The target is a protein annotated as a peptidase, or possibly one domain of it. A nanobody is modelled against a site formed mainly by helices and loops, where hydrophobic side chains lie alongside charged ones.

Target sequence: MIESIQHKGLKLLWEKDNSSKIPATQILKIKMILTLLDSAINVEDMNFPGSGLHPLRGDLAGFWSVKVNGNYRLIFRFENENAFDVDYIDYH

Starting nanobody: ELQLVESGGGLVQAGGSLTVSCAASGRPISDYSLAWSRQAPGKERELVAGIFPLDLTSYADTVKGRFTISRDNAKNTLYLQMNSLKPEDTAMYYCAAAAPGRPMSLSRFDYWGQGTQVTVSG

Computed backbone of the complex, before any changes:
Amino acid sequence: MIESIQHKGLKLLWEKDNSSKIPATQILKIKMILTLLDSAINVEDMNFPGSGLHPLRGDLAGFWSVKVNGNYRLIFRFENENAFDVDYIDYH
Amino acid sequence: ELQLVESGGGLVQAGGSLTVSCAASGRPISDYSLAWSRQAPGKERELVAGIFPLDLTSYADTVKGRFTISRDNAKNTLYLQMNSLKPEDTAMYYCAAAAPGRPMSLSRFDYWGQGTQVTVSG
């Protein structure tokens, strides 16, 4: 289950179905990724085609990353079938 | 029970195109998440393309822009159109289905086909 979301736009989308802070072209894919994350029992459940699922290092150690598109990632911590600190970041 | 049977594999030259099909029976596919995976000799099986309910598609980076997953719910059939084929695409291609609410992952698919061989020469 998703236990916490850091990104305010993701939180609005997930909790209120309010997409105002999310690029319109990404809304469906982000909703799909969040739905998968909420139902995941292990992190490998997030390894859908093209996800680029991998652990992060450095300042983001403890996070996993999946692609939204070529520039944007959804990141999260995953413990005991729960996702924490879900965030939406731009990679250049 | 949902049963899946792939067909349409064969030998094709590099740069060529091929469509493989996955005929489903026993249950309608419209609510399932559906995927194509492949396994090359000596390699692990990998997910290539997926189609979720409401027709949201997703692709492995190695095939994006060249392959198109689609389905025809009236014919209960899943398709993979493969263009610009490379020798690296040579593999046994499998279709798979996950029941509603299940994740699209190799360990979580509920149904698998027997596979169809695609061989790309050149």
């Amino acid at each position: 289950m998703i236990e916490s979301i850091q990104h305010k736009g993701l939180k609005l989308l997930w909790e209120k179905d309010n997409s105002s802070k999310i690029p319109a072209t990404q809304i469906l894919k982000i909703k799909m990724i969040l739905t998968l994350l909420d139902s995941a029992i292990n992190v490998e459940d997030m390894n859908f085609p093209g996800s680029g699922l991998h652990p992060l290092r450095g300042d983001l150690a403890g996070f996993w990353s999946v692609k939204v598109n070529g520039n944007y990632r959804l990141i999260f911590r995953f413990e005991n079938e729960n996702a924490f600190d879900v965030d939406y970041i731009d990679y250049h | 029970e949902l049963q899946l049977v792939e067909s349409g594999g064969g030998l094709v030259q590099a740069g060529g195109s091929l469509t493989v099909s996955c005929a489903a029976s026993g249950r309608p596919i419209s609510d399932y998440s559906l995927a194509w995976s492949r396994q090359a000799p000596g390699k692990e099986r990998e997910l290539v393309a997926g189609i979720f309910p409401l027709d949201l598609t997703s692709y492995a980076d190695t095939v994006k822009g060249r392959f198109t997953i689609s389905r025809d719910n009236a014919k209960n059939t899943l398709y993979l159109q493969m263009n610009s084929l490379k020798p690296e695409d040579t593999a046994m291609y499998y279709c798979a289905a996950a029941a509603p609410g299940r994740p699209m992952s190799l360990s979580r698919f509920d149904y698998w086909g027997q596979g169809t061989q695609v061989t790309v020469s050149g």

Every structure and binding effect here is a computer prediction, with nothing measured. Numbering runs sequentially along each chain, without an antibody scheme.

At the start, the binder's CDR2 covers target L28, K29, M32 and L36, while CDR3 reaches target I41, D45 and P49. From the framework, L47 meets target P49 and D61 forms a salt bridge with target K67. Each candidate is made from, and compared with, the incumbent, the best design so far.

What do F52I and S58W do in CDR2?

The candidate underperforms by a wide margin in silico. Binder F52 normally rests against target M32 and L36, and S58 hydrogen-bonds to the backbone of target P49. The mutations remove both ring and hydroxyl, but with no reliable placement predicted, neither can be singled out.

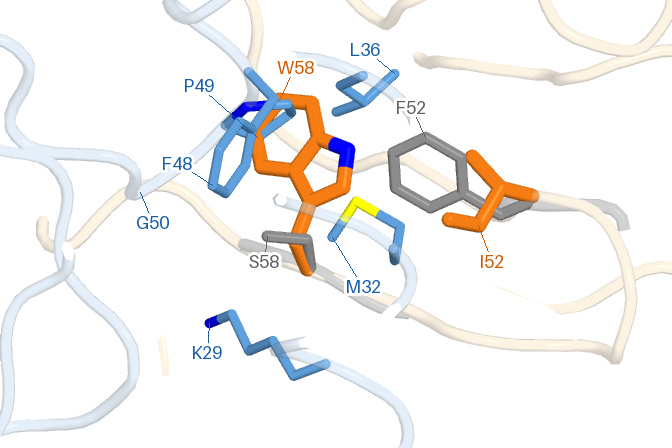
F52I and S58W overlaid on the earlier pose, with old side chains gray, new ones orange, and target residues, including M32, L36 and P49, blue. These views use one predicted model apiece and draw its polar contacts as dashes; some don't hold up in repeat predictions, and the text doesn't count them.

How does Y59T in CDR2 fare?

It performs about level with the incumbent, which stays. Tyrosine and threonine make the same backbone-to-backbone hydrogen bond with target G50, which probably explains the tolerance.

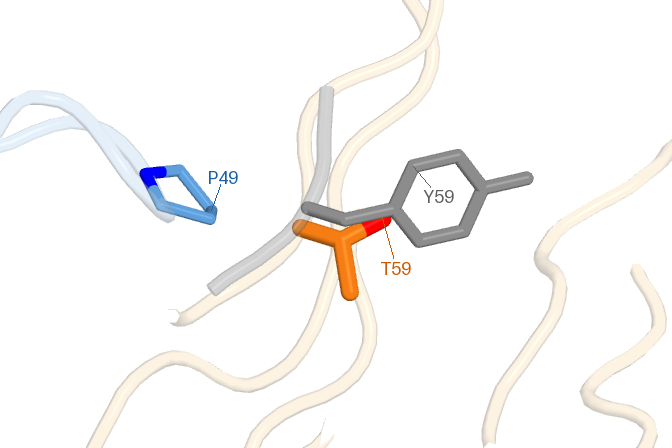
Y59T beside target P49.

What if Y59I is paired with M104T in CDR3?

This pair underperforms badly and has no dependable pose. In the incumbent, Y59 bonds to the target's backbone and M104 lies against target P49. Short, polar threonine may be a poor substitute for flexible methionine there, though Y59I could also contribute.

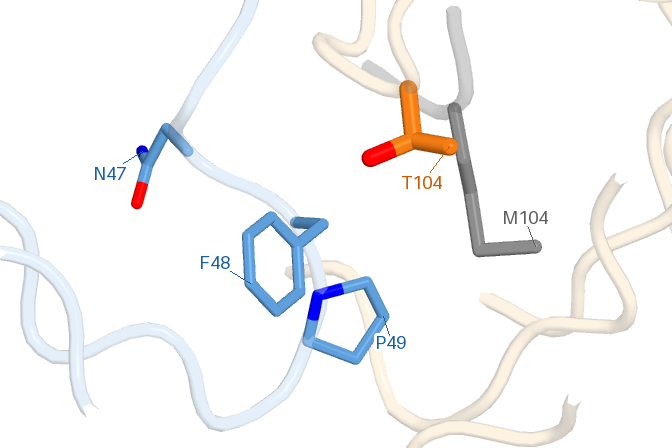
M104T near target N47, F48 and P49.

What follows from G50R in CDR2 with R108H in CDR3?

The result heavily underperforms. Binder G50 ordinarily grazes target P49, while R108 contacts target I41 and forms a salt bridge with D45. The new pose is uncertain, but arginine may crowd the proline, and the shorter, mostly neutral histidine is unlikely to keep the bridge.

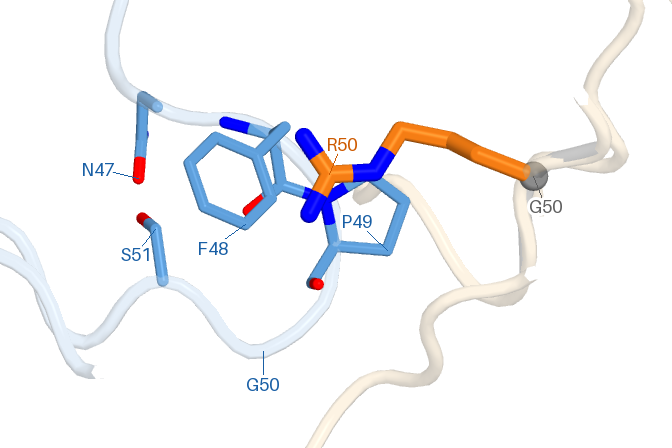
Binder G50R overlaid on the earlier pose, near target N47 through S51.

How about L56V in CDR2 with A98V in CDR3?

This candidate far outperforms in silico and becomes the incumbent. V56 keeps leucine's contacts with target L28 and K29 but drops M32, and binder P103 gains contact with target S39. Position 98 has no consistent target contact either way. The valines may help seat the loops, although their separate shares are unknown.

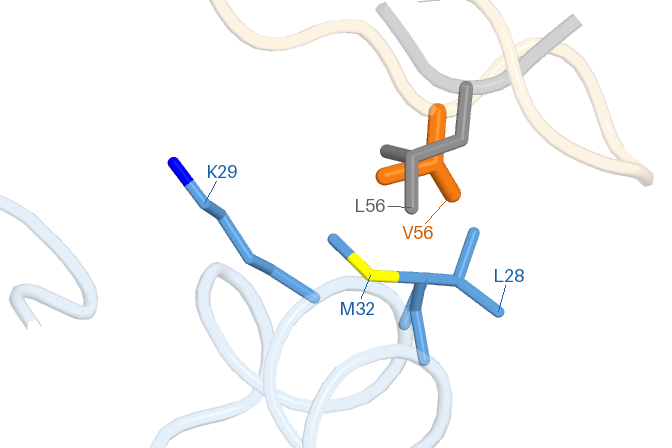
L56V beside target L28, K29 and M32.

What happens with two aromatic mutations, Y59W and M104Y?

Together they underperform greatly. W59 makes backbone hydrogen bonds with target P49 as well as G50, but Y104 gives up methionine's hold on P49 and only brushes target L36. Binder L47 also loses its packing against P49, as does R108 against target D45. The extra hydrogen bond apparently cannot repay these losses.

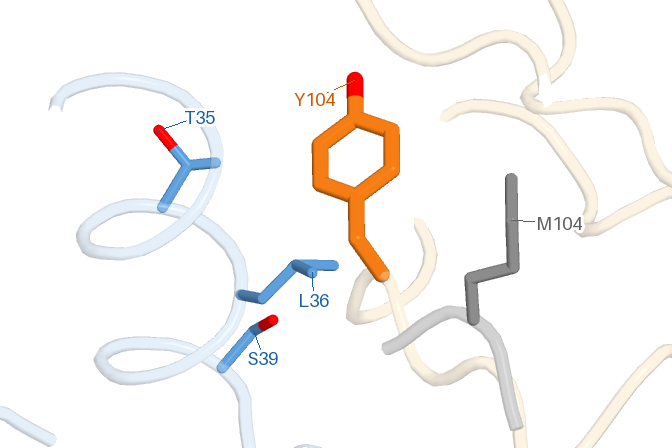
M104Y near target T35, L36 and S39, with the old binder overlaid on the new pose.

And G50L together with M104W?

The candidate underperforms by a large margin. Binder L50 presses against target P49, which glycine only grazed, while W104 moves from P49 to target L36. New contacts form with target F48 and D45, but binder G101 loses its hydrogen bond to target S39, and P103 leaves S39 and D45. The added bulk seems to displace CDR3.

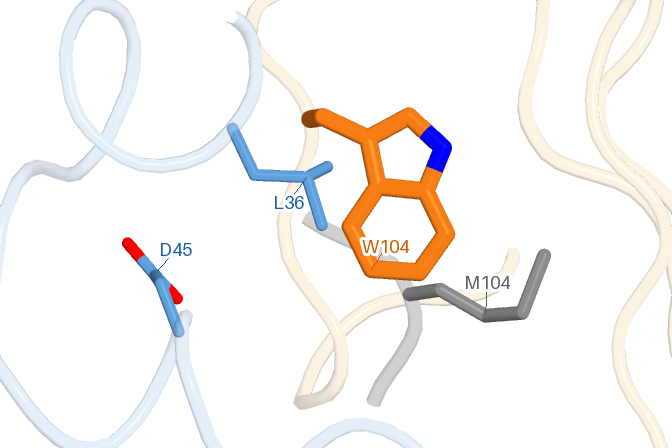
M104W near target L36 and D45, with the old binder overlaid on the new pose.

What comes of F52Y and V56A in CDR2?

They underperform severely, and the binder cannot be placed with confidence. Before mutation, F52 covers target M32 and L36, and V56 covers target L28 and K29. Burying a hydroxyl against this largely nonpolar helix face may be costly, and alanine may leave a gap.

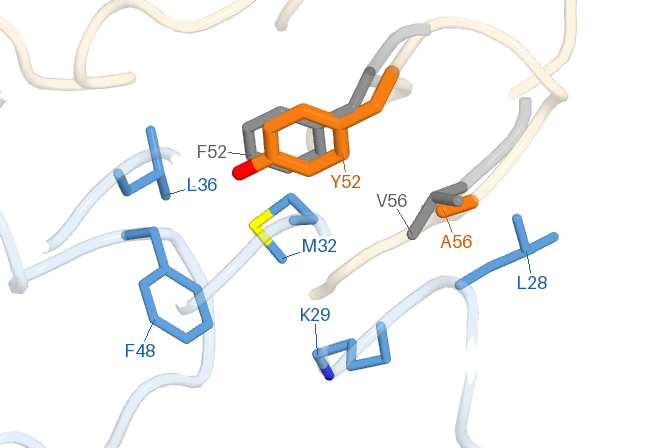
F52Y and V56A with target L28, K29, M32, L36 and F48.

How does the design respond to S105K and R108Y in CDR3?

It underperforms drastically, with no trustworthy pose. The incumbent's S105 skims target E44 and D45, and its R108 pairs with D45. Tyrosine cannot form that salt bridge, and a nearby lysine does not appear to compensate.

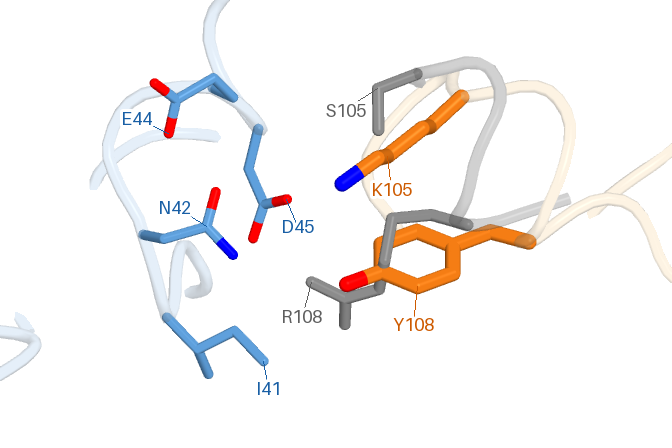
R108Y and S105K near target I41, N42, E44 and D45.

What is the effect of T57E in CDR2 with R108N?

This combination strongly underperforms in silico. Binder position 57 loses its faint contact with target K29. N108 hardly reaches target D45, giving up the salt bridge and the I41 contact, and binder P103 leaves target S39. Arginine's length and charge probably matter, though no candidate changes it alone.

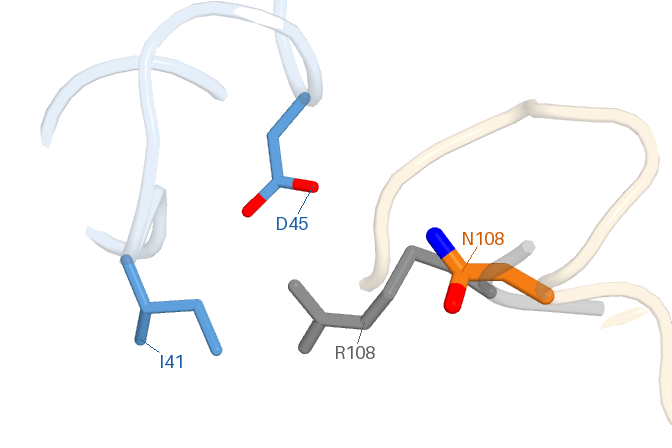
R108N beside target I41 and D45.

Where do A99G and R102E in CDR3 leave the design?

It outperforms the incumbent, and both mutations carry forward. Position 99 has no stable target contact before or after. R102 lightly touches target L36 and S39, whereas E102 brushes only L36. These contacts do not explain the gain, which might reflect loop flexibility or charge.

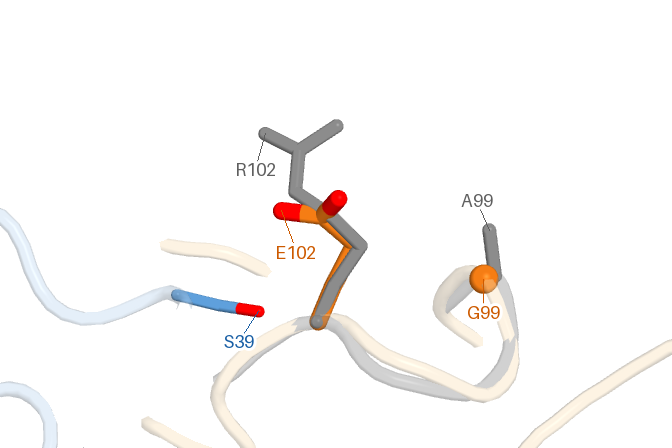
R102E and A99G with target S39.

What about S58M combined with M104T?

The pair underperforms sharply, leaving the pose unresolved. Both original binder residues engage target P49, serine by a hydrogen bond to its backbone and methionine by packing. The mutations plausibly weaken two holds on the same loop.

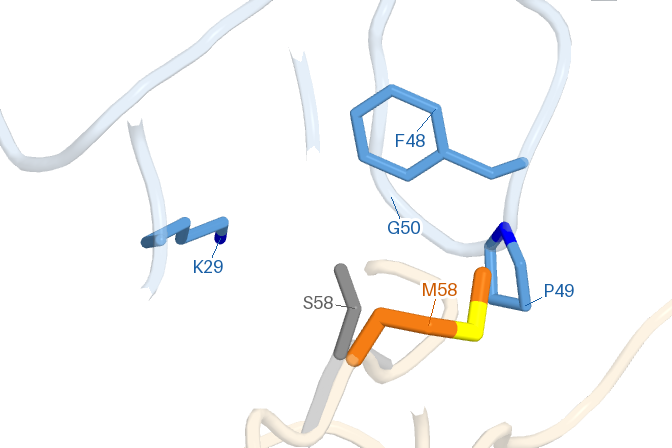
S58M overlaid on the earlier pose, near target K29, F48, P49 and G50.

What does F109L in CDR3 do by itself?

It outperforms in silico and gives the new incumbent. Neither phenylalanine nor leucine steadily touches the target, so the contacts offer no explanation. An indirect effect on the shape of CDR3 is possible.

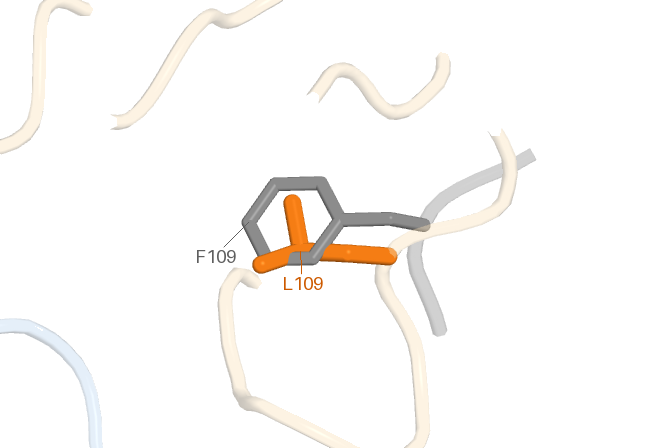
F109L, with no target residue close enough to draw.

How do L54F in CDR2 and S105R in CDR3 compare with the incumbent?

They underperform it. F54 turns a marginal contact with target L28 into a firm one. Where S105 rests against target D45, R105 forms a salt bridge with it, hydrogen-bonds to target N42 and lies against E44. However, binder R108 loses its packing with D45, and P103 with target S39, suggesting that the new contacts compete with established ones.

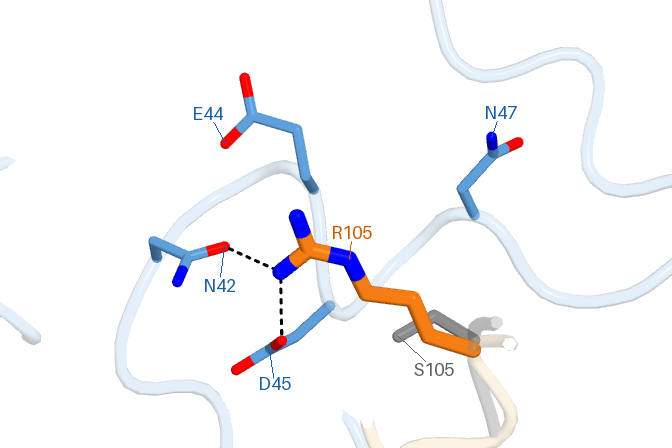
S105R among target N42, E44, D45 and N47.

What happens when V56L restores leucine alongside S105G?

The candidate underperforms by a long way. L56 meets target L28, K29 and M32, just as V56 does in this incumbent, but binder S58 loses a hydrogen bond to K29. G105 trades serine's close fit against target D45 for glancing contact with E44 and D45. The larger leucine, a looser CDR3, or both could be responsible.

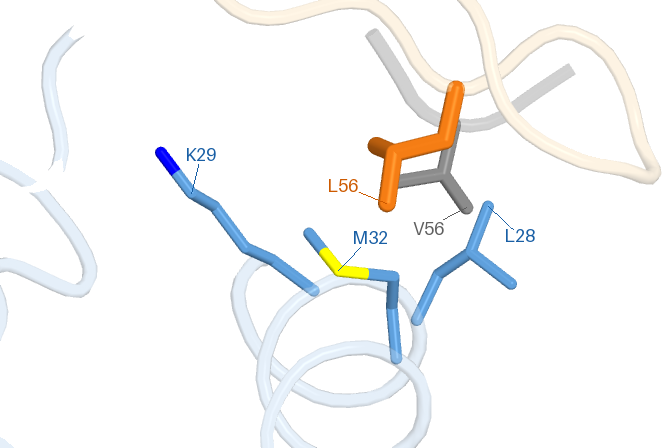
V56L beside target L28, K29 and M32.

What results from F52V in CDR2 with P103N in CDR3?

This design greatly underperforms and yields no credible pose. In the incumbent, F52 spans target M32 and L36, and P103 sits against target S39 and D45. Valine offers less hydrophobic surface and asparagine lacks proline's rigidity, so either could unsettle the interface.

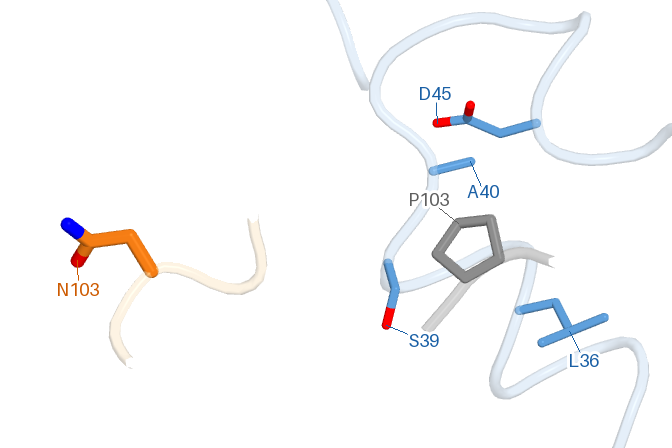
P103N overlaid on the earlier pose, near target L36, S39, A40 and D45.

Which design ranks best overall?

The one carrying L56V, A98V, A99G, R102E and F109L far outperforms the start in silico, and its interface is predicted with confidence.

Its sequence is: ELQLVESGGGLVQAGGSLTVSCAASGRPISDYSLAWSRQAPGKERELVAGIFPLDVTSYADTVKGRFTISRDNAKNTLYLQMNSLKPEDTAMYYCAAVGPGEPMSLSRLDYWGQGTQVTVSG

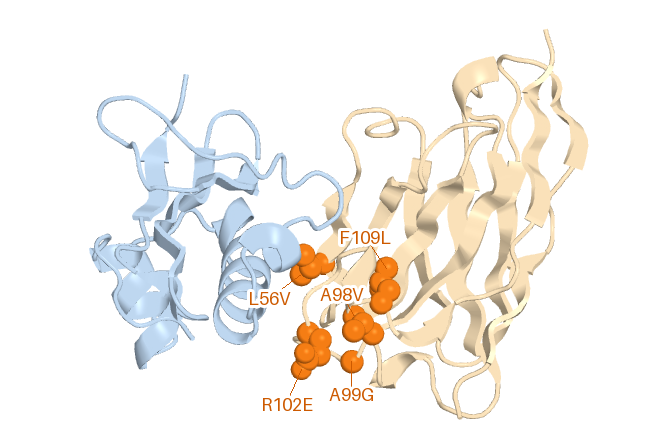
The whole final complex, with the target pale blue, the binder pale orange and side chains that differ from the start as orange spheres.

What does this target want from a binder?

The predictions favor hydrophobic cover for the target helix bearing L28, K29, M32 and L36, supplied by phenylalanine at binder position 52 and compact valine at 56. Around target P49, they favor binder L47, a tiny G50, a small hydrogen-bonding S58 and a flexible, nonpolar M104. Near target S39 and D45, the preferred binder offers the backbone of G101, a rigid P103, a small S105 and a long, positive R108 for the salt bridge. Binder D61 supplies the negative partner for target K67.

The predictions disfavor candidates that add bulk at binder positions 50 or 58, or replace F52, M104 or R108, although all such evidence comes from paired mutations. Extra contacts tend not to help when they displace existing ones. Every computed gain keeps these anchors and includes a change at a CDR3 position with little or no target contact.